The target was a response regulatory domain-containing protein from the Bacteroidota/Chlorobiota group. Its binding site spanned helices and neighbouring strands, with a hydrophobic patch bordered by mostly acidic side chains.

Target sequence: MKPKVKILYVDDEINALHALMLGLEDRGYEVLIAETGADALEILKTEIPDVIIADLRMAPMNGFELYLEIKKKTNLQSVVFFFLTAVDDFLAQKYGQTLGVDAYITKPIELDYLDSVIKQKIANK

Starting binder, a 113-residue nanobody numbered sequentially along its chain: QVQLQESGGGLVQPGGSLRLSCAASGTDLSRRSMGWYRQAPGKERELVASIFRSGSTLYAESVEGRFTISRDNVKNTLYLQMNSLKPEDTAMYYCRDLSRNSWGQGTQVTVSS

Predicted complex (target, then binder):
């Protein structure tokens, strides 16, 4: 039996955490959640997901700060990283492209599209 | 090593109530986002209730208003109070740490007239 793709989803909005977790679980993913970037870093000490999906606008640690912390860790180099961003956050998207993130997913999230991007990025790793 | 042990399941008539418990060791539940899942015969496990690290709770539509998730940080125990039980609630119930792949063994709930 093939292990499920493991996703760590990071967002400080609990309704979003719940809704996306349910949607991804329904599509056969194993989902771990974190309410803050600091919580995510603590989880990553003992869990290595296939994909990290992080909301860009979080406090106190935003998604860019989380990404930079993760990139410092040699055991996390193979992890695919996505930002969730608002449609009107164009300058933040351009900045993230200079950092080399794997994808931007605009809100509102379309689960079929997100599923396809996850599969594409996992296949190309 | 994290261990989760569910208890409190049983046979109950429709309209009845049960309280499930999930005793934890090797982790501090006050710092975790936790969930109750259920698995009916022939179905996949489904999340029915969540309690987040902040203390906020969310429920699946099918159980909202009937089930209550809570935790006792002194006893390091997660609870699911299940009221107004229906035959559709018949399932094996599992607690889970939502920030890890840590599951309990399950406790059976059977709702039958």
């Amino acid at each position: 039996m093939k292990p499920k793709v493991k996703i760590l989803y990071v967002d400080d909005e609990i309704n979003a955490l719940h809704a996306l977790m349910l949607g991804l679980e329904d599509r056969g993913y194993e989902v771990l959640i974190a309410e803050t970037g600091a919580d995510a870093l603590e989880i990553l000490k003992t869990e290595i997901p296939d994909v990290i999906i992080a909301d860009l606008r979080m406090a106190p640690m935003n998604g860019f700060e989380l990404y930079l912390e993760i990139k410092k860790k040699t055991n996390l180099q193979s992890v695919v990283f996505f930002f969730l961003t608002a449609v009107d956050d164009f300058l933040a998207q351009k900045y993230g492209q200079t950092l080399g993130v794997d994808a931007y997913i605009t809100k509102p999230i379309e689960l079929d599209y997100l599923d396809s991007v996850i599969k594409q990025k996992i296949a190309n790793k | 090593q994290v261990q989760l042990q569910e208890s409190g399941g049983g046979l109950v008539q429709p309209g009845g109530s049960l309280r499930l418990s999930c005793a934890a060791s090797g982790t501090d539940l006050s710092r975790r986002s936790m969930g109750w899942y259920r698995q009916a015969p022939g179905k996949e496990r489904e999340l029915v209730a969540s309690i987040f690290r902040s203390g906020s709770t969310l429920y699946a539509e099918s159980v909202e208003g009937r089930f209550t998730i809570s935790r006792d940080n002194v006893k390091n125990t997660l609870y699911l109070q299940m009221n107004s039980l229906k035959p559709e609630d018949t399932a094996m119930y599992y607690c889970r740490d939502l920030s890890r792949n840590s599951w309990g063994q399950g406790t059976q709930v059977t709702v039958s007239s």

Nothing was measured in a lab; every structure and outcome here was computed.

At the start, the binder's Phe52 and Leu98 covered the target's Ile14, Leu17, Met21 and Ile33, while its Arg53 and Arg96 formed salt bridges with target Asp39 and Glu25, respectively. Each candidate was built on the current lead and compared with it.

The takeaway for S99Y was that predicted binding deteriorated sharply. The binder's Ser99, in CDR3, had rested against target Ile43, and with tyrosine there the complex could not be placed reliably. The ring may have been too bulky for that spot. The starting design stayed in the lead.

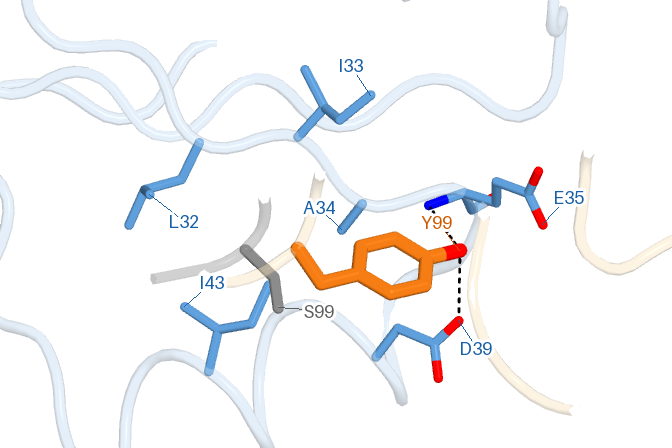
S99Y, with the old side chain in gray, the new one in orange and target residues, including Ile33, Asp39 and Ile43, in blue. Here and below, any dashes link polar atoms that lie close in one sampled model; the text goes by what most predictions agree on, which may be fewer bonds.

The R100N+N101Y candidate was predicted to bind more strongly, and it became the current lead. In CDR3, residue 100 only grazed target Leu32 and Glu47 either way. Asn101 had leaned on target Glu30, whereas Tyr101 also reached Lys6, Leu32 and Glu47. That broader coverage may have helped, though neither mutation was tried alone.

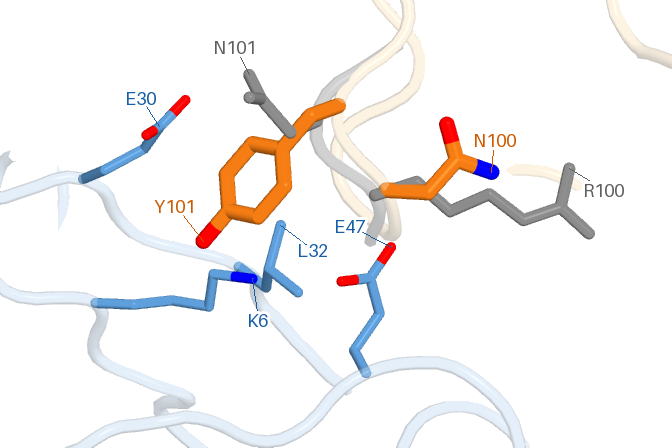
R100N+N101Y beside target Lys6, Glu30, Leu32 and Glu47.

F52V+N100Q left the nanobody an about equally good binder in the prediction, and was not kept. In CDR2, Phe52 had touched target Ile14 and Ile33, while Val52 met Ile14, His18 and Glu35. Gln100 remained peripheral. The binder's Ser33 picked up target Ile33 and its Ser50 hydrogen-bonded to His18, perhaps compensating for the missing ring.

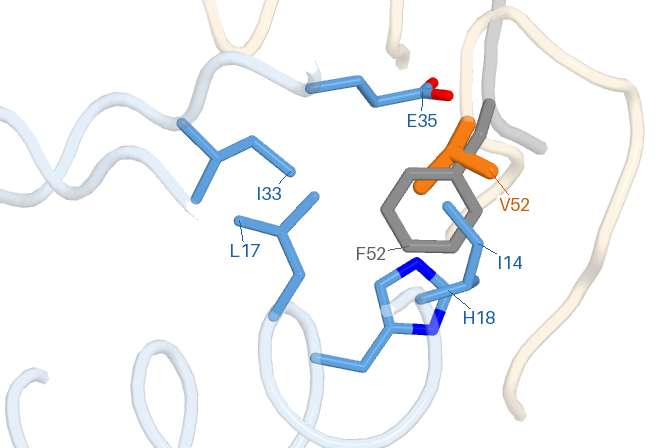
F52V among target Ile14, Leu17, His18, Ile33 and Glu35.

Checked in silico, S50E looked like a major downgrade and was dropped. The binder's Ser50, in CDR2, had just brushed target His18 and Met21. The glutamate version gave no dependable arrangement of the two proteins, so there were no new contacts to explain the loss.

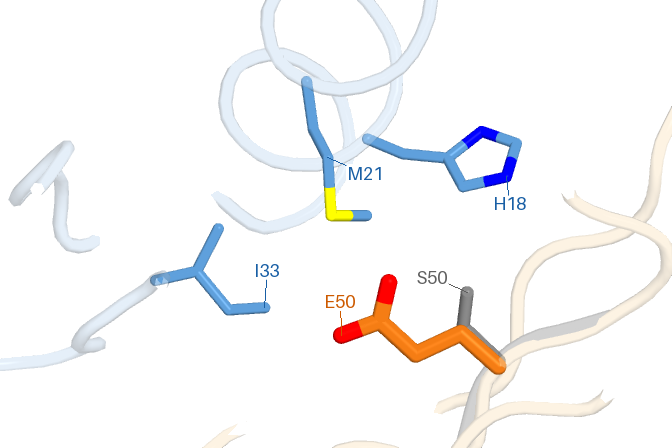
S50E, laid onto the earlier design's pose, near target His18, Met21 and Ile33.

For L58F, the computed verdict was that binding improved, so it was carried forward. Leu58 in CDR2 had lain against target His18, and phenylalanine kept that contact while extending to Ile14. The larger, flat side chain probably covered these neighbouring helical turns more fully.

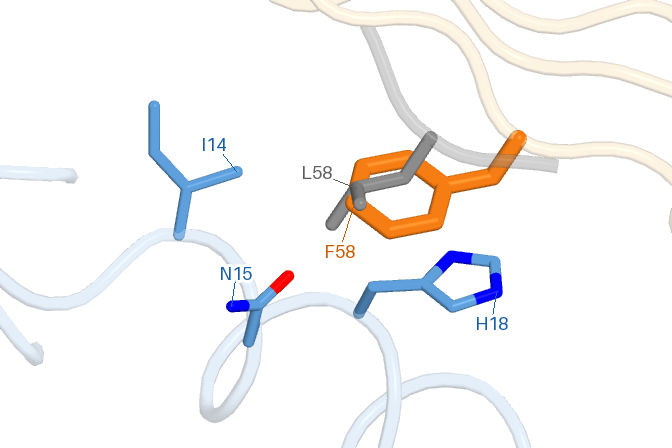
L58F next to target Ile14, Asn15 and His18.

The S33P+Y101S candidate was predicted to bind more strongly and took over as the current lead. In CDR1, Pro33 settled against target Ile33, which serine had hardly reached. In CDR3, Ser101 gave up tyrosine's broad packing and its hydrogen bond to the target's Ile7 backbone, and instead hydrogen-bonded to Lys6, Glu30 and Glu47. A salt bridge from binder Glu44 to target Lys4 also disappeared. The gain could have come from proline's nonpolar contact, serine's polar ones, or both.

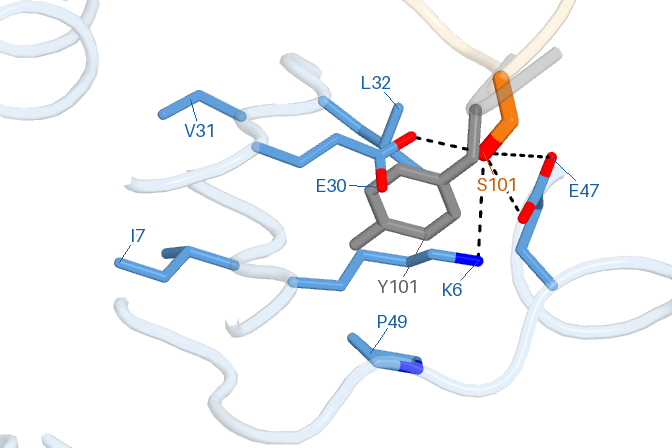
Y101S with surrounding target residues, including Lys6, Ile7, Glu30 and Glu47.

S54A left modelled binding about where it was, and the lead kept its serine. This CDR2 residue had only skimmed target Ile14, and alanine made no lasting contact, so there was apparently little to lose.

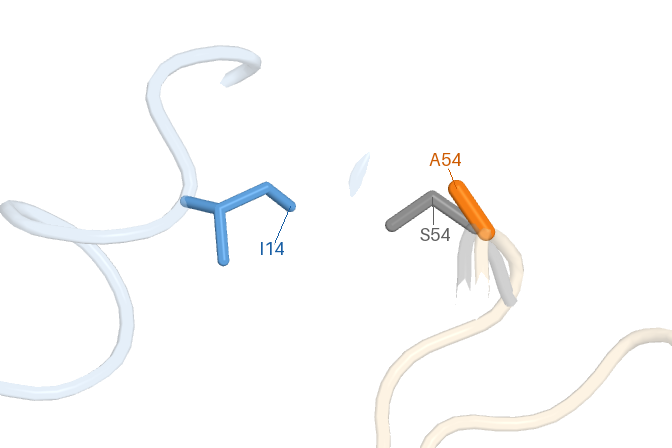
S54A near target Ile14.

In silico, R96Y looked like a severe downgrade and was discarded. Arg96 in CDR3 had paired with target Glu25 and hydrogen-bonded to the backbone of target Val31. Tyrosine did neither, making only glancing contact with Glu30 and Leu32. This acidic spot seemed to need arginine's positive charge and long reach.

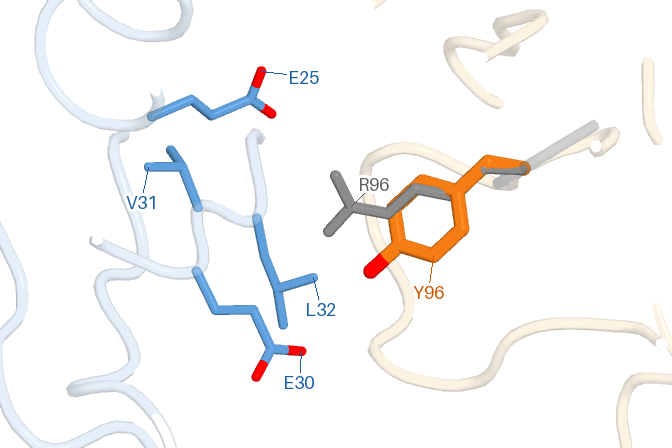
R96Y with target Glu25, Glu30, Val31 and Leu32.

The upshot of R53N+F58L was that predicted binding deteriorated, so neither CDR2 mutation was kept. Asn53 preserved the backbone hydrogen bond to target Glu35 and added further contact there, but lost arginine's salt bridge to Asp39. Leu58 held target His18 but let go of Ile14 and Asn15. Undoing the earlier gain at 58 plausibly contributed, leaving the cost of R53N itself uncertain.

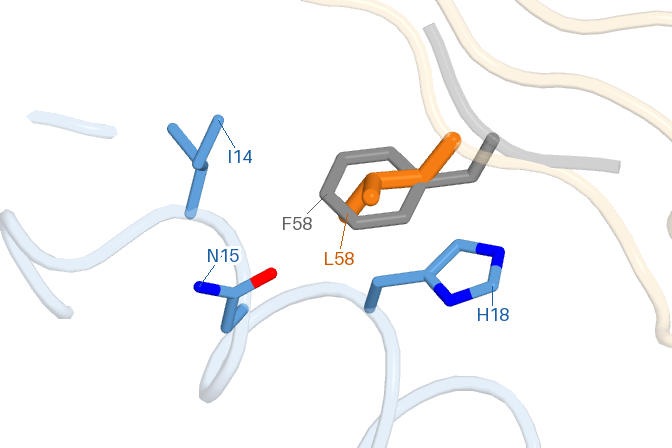
F58L beside target Ile14, Asn15 and His18.

The L98F candidate was expected to bind about as strongly as the current lead, which stayed unchanged. Both CDR3 side chains sat on target Met21 and Ile33, and the main-chain hydrogen bond with Ile33 persisted. The patch seemed to accept a larger hydrophobic residue without rewarding it.

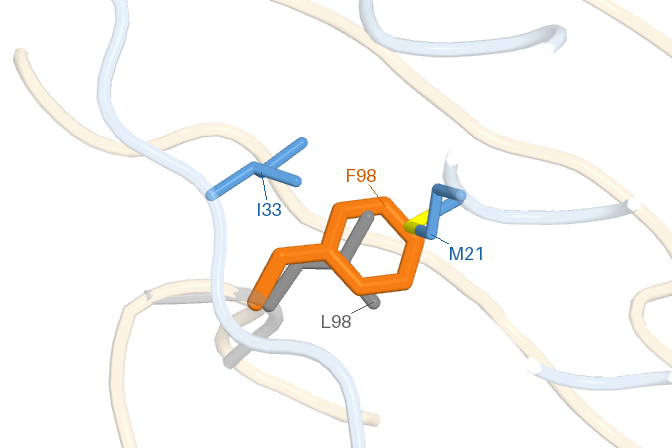
L98F against target Met21 and Ile33.

F58V+S99D made the nanobody a far weaker predicted binder, with no trustworthy placement on the target, and was rejected. Binder Phe58 had covered target Ile14, Asn15 and His18, and Ser99 had touched Ile43. Valine may have been too short, and aspartate may have been unwelcome beside a nonpolar residue on an acidic surface, but the two effects could not be separated.

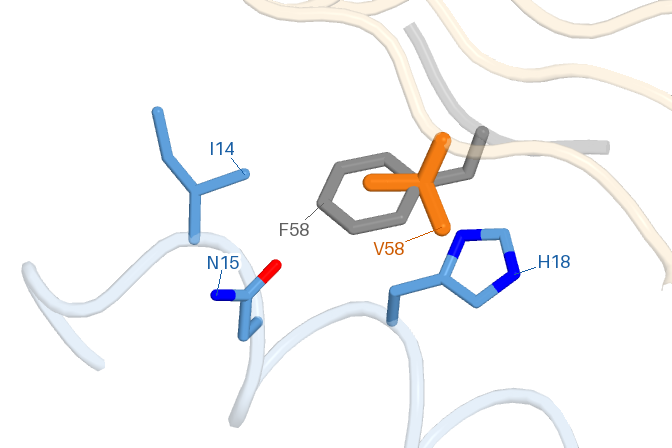
F58V near target Ile14, Asn15 and His18.

Evaluated computationally, F58N+L98F looked like a downgrade and was set aside. Binder Asn58 retained target His18 but lost Ile14 and Asn15, while Phe98 reproduced leucine's contacts. Because L98F alone had been neutral, losing the ring at 58 was the likelier cause.

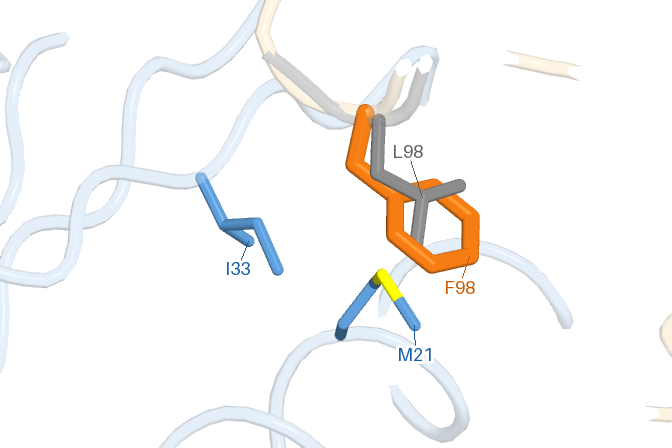
The L98F half of the pair, with target Met21 and Ile33.

The takeaway for L29V was that predicted binding improved, making it the current lead. Neither leucine nor valine at this CDR1 position made persistent contact with the target, although binder Asn100 gained a hydrogen bond to target Glu47. An indirect shift in the loops was possible, but the contacts did not establish a cause.

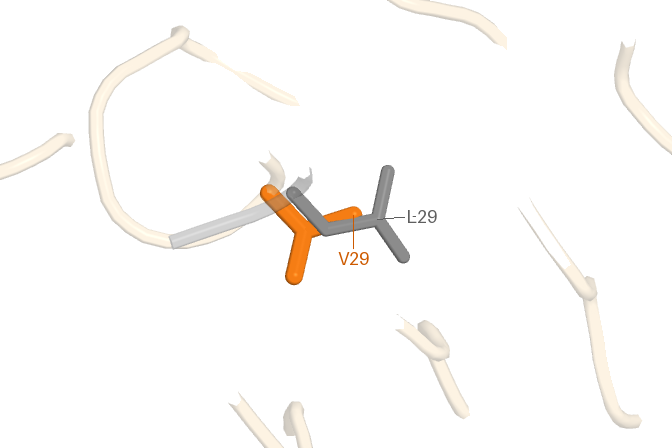
L29V, with no target residue close enough to be drawn.

The L98M+S101R candidate was predicted to bind much less strongly and went no further. Met98 kept leucine's contacts in CDR3. Arg101 traded serine's hydrogen bonds to target Glu47 for a salt bridge and wider packing, but brought its positive charge close to target Lys6. Binder Asn100 also lost its bond to Glu47. Repulsion and disrupted hydrogen bonding seemed the likeliest explanation, though methionine could have contributed.

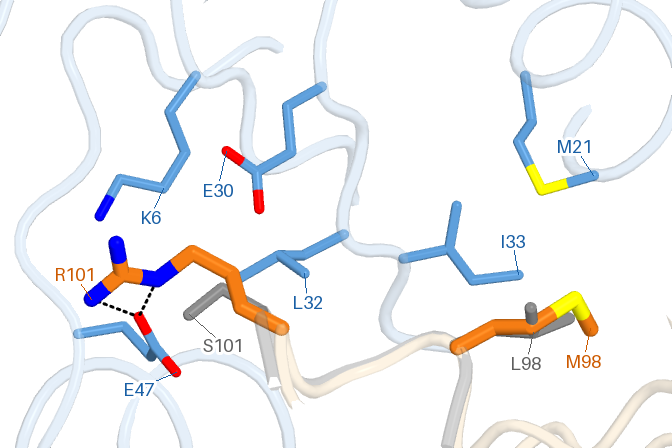
L98M+S101R among target Lys6, Met21, Glu30, Leu32, Ile33 and Glu47.

S50E, tried again on the newer lead, left an about equally good predicted binder and was not adopted. Where binder Ser50 had scarcely met target His18, glutamate now lay against it and formed a hydrogen bond, for no net benefit. The contrast with its earlier failure suggested that the effect depended on the rest of the binder.

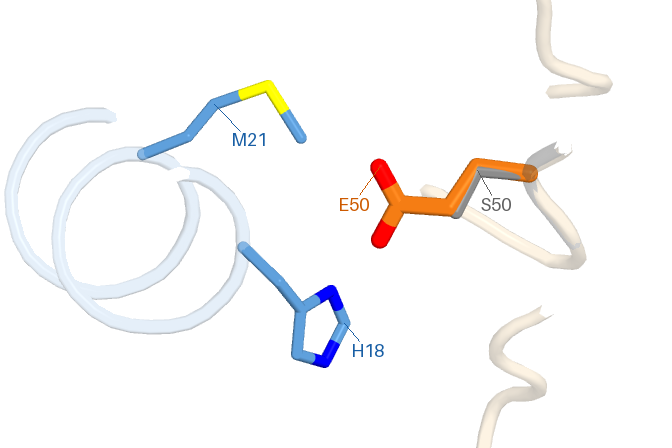
S50E beside target His18 and Met21.

Checked in silico, F52L looked like a large downgrade, so phenylalanine stayed. Leucine at this CDR2 position kept target Ile14 and Glu35 and added His18, but lost Leu17 and Ile33. Binder Leu98 also came off target Met21, and new hydrogen bonds from binder Ser101 to target Lys6 and Glu30 apparently did not compensate. Size alone could not explain this, since the smaller valine had been tolerated alongside N100Q in an earlier lead, where neighbouring residues gained contacts on the patch.

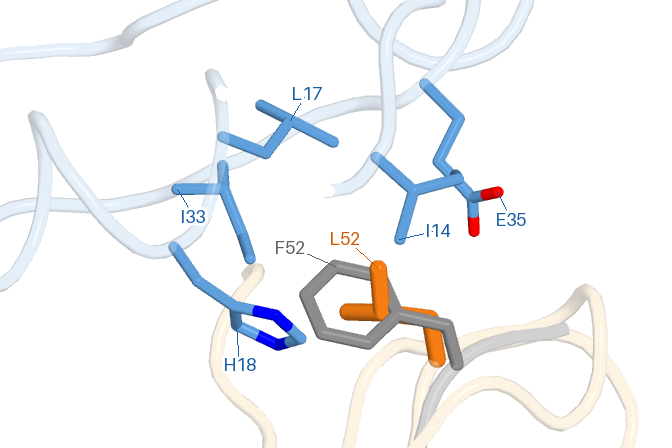
F52L among target Ile14, Leu17, His18, Ile33 and Glu35.

The best design overall carried L29V+S33P+L58F+R100N+N101S relative to the start. It was predicted to bind far better than the starting nanobody, with a confidently modelled interface.

Final sequence: QVQLQESGGGLVQPGGSLRLSCAASGTDVSRRPMGWYRQAPGKERELVASIFRSGSTFYAESVEGRFTISRDNVKNTLYLQMNSLKPEDTAMYYCRDLSNSSWGQGTQVTVSS

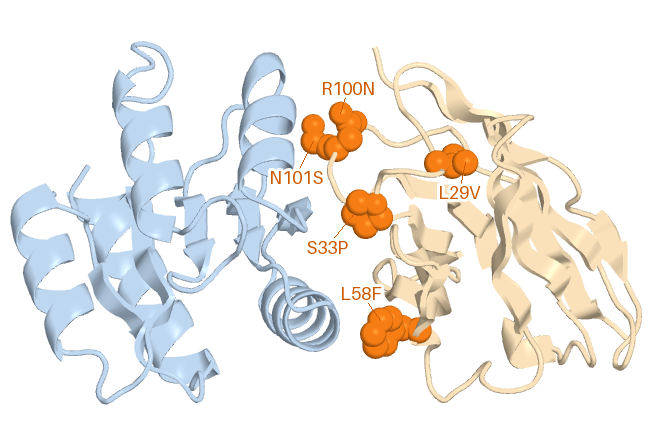
The final complex, with the target in pale blue, the binder in pale orange and side chains that differ from the start as orange spheres.

The predictions favored a binder with a hydrophobic centre: Phe52 over target Ile14, Leu17 and Ile33, Phe58 across target Ile14 and His18, and leucine or phenylalanine at 98 on target Met21 and Ile33, with binder Pro33 alongside. At the acidic rim they favored binder Arg96 against Glu25 and, less certainly, Arg53 against Asp39 and small polar residues at 100 and 101 bonding to Glu47. Valine was preferred to leucine at binder position 29, away from the interface. The framework's Tyr37 and Leu47 contacted target Glu25 and Leu22 but were never varied. The binder changes to avoid were tyrosine at 96 or 99, leucine at 52 and smaller side chains at 58, along with aspartate at 99 and arginine at 101, which were judged only in pairs.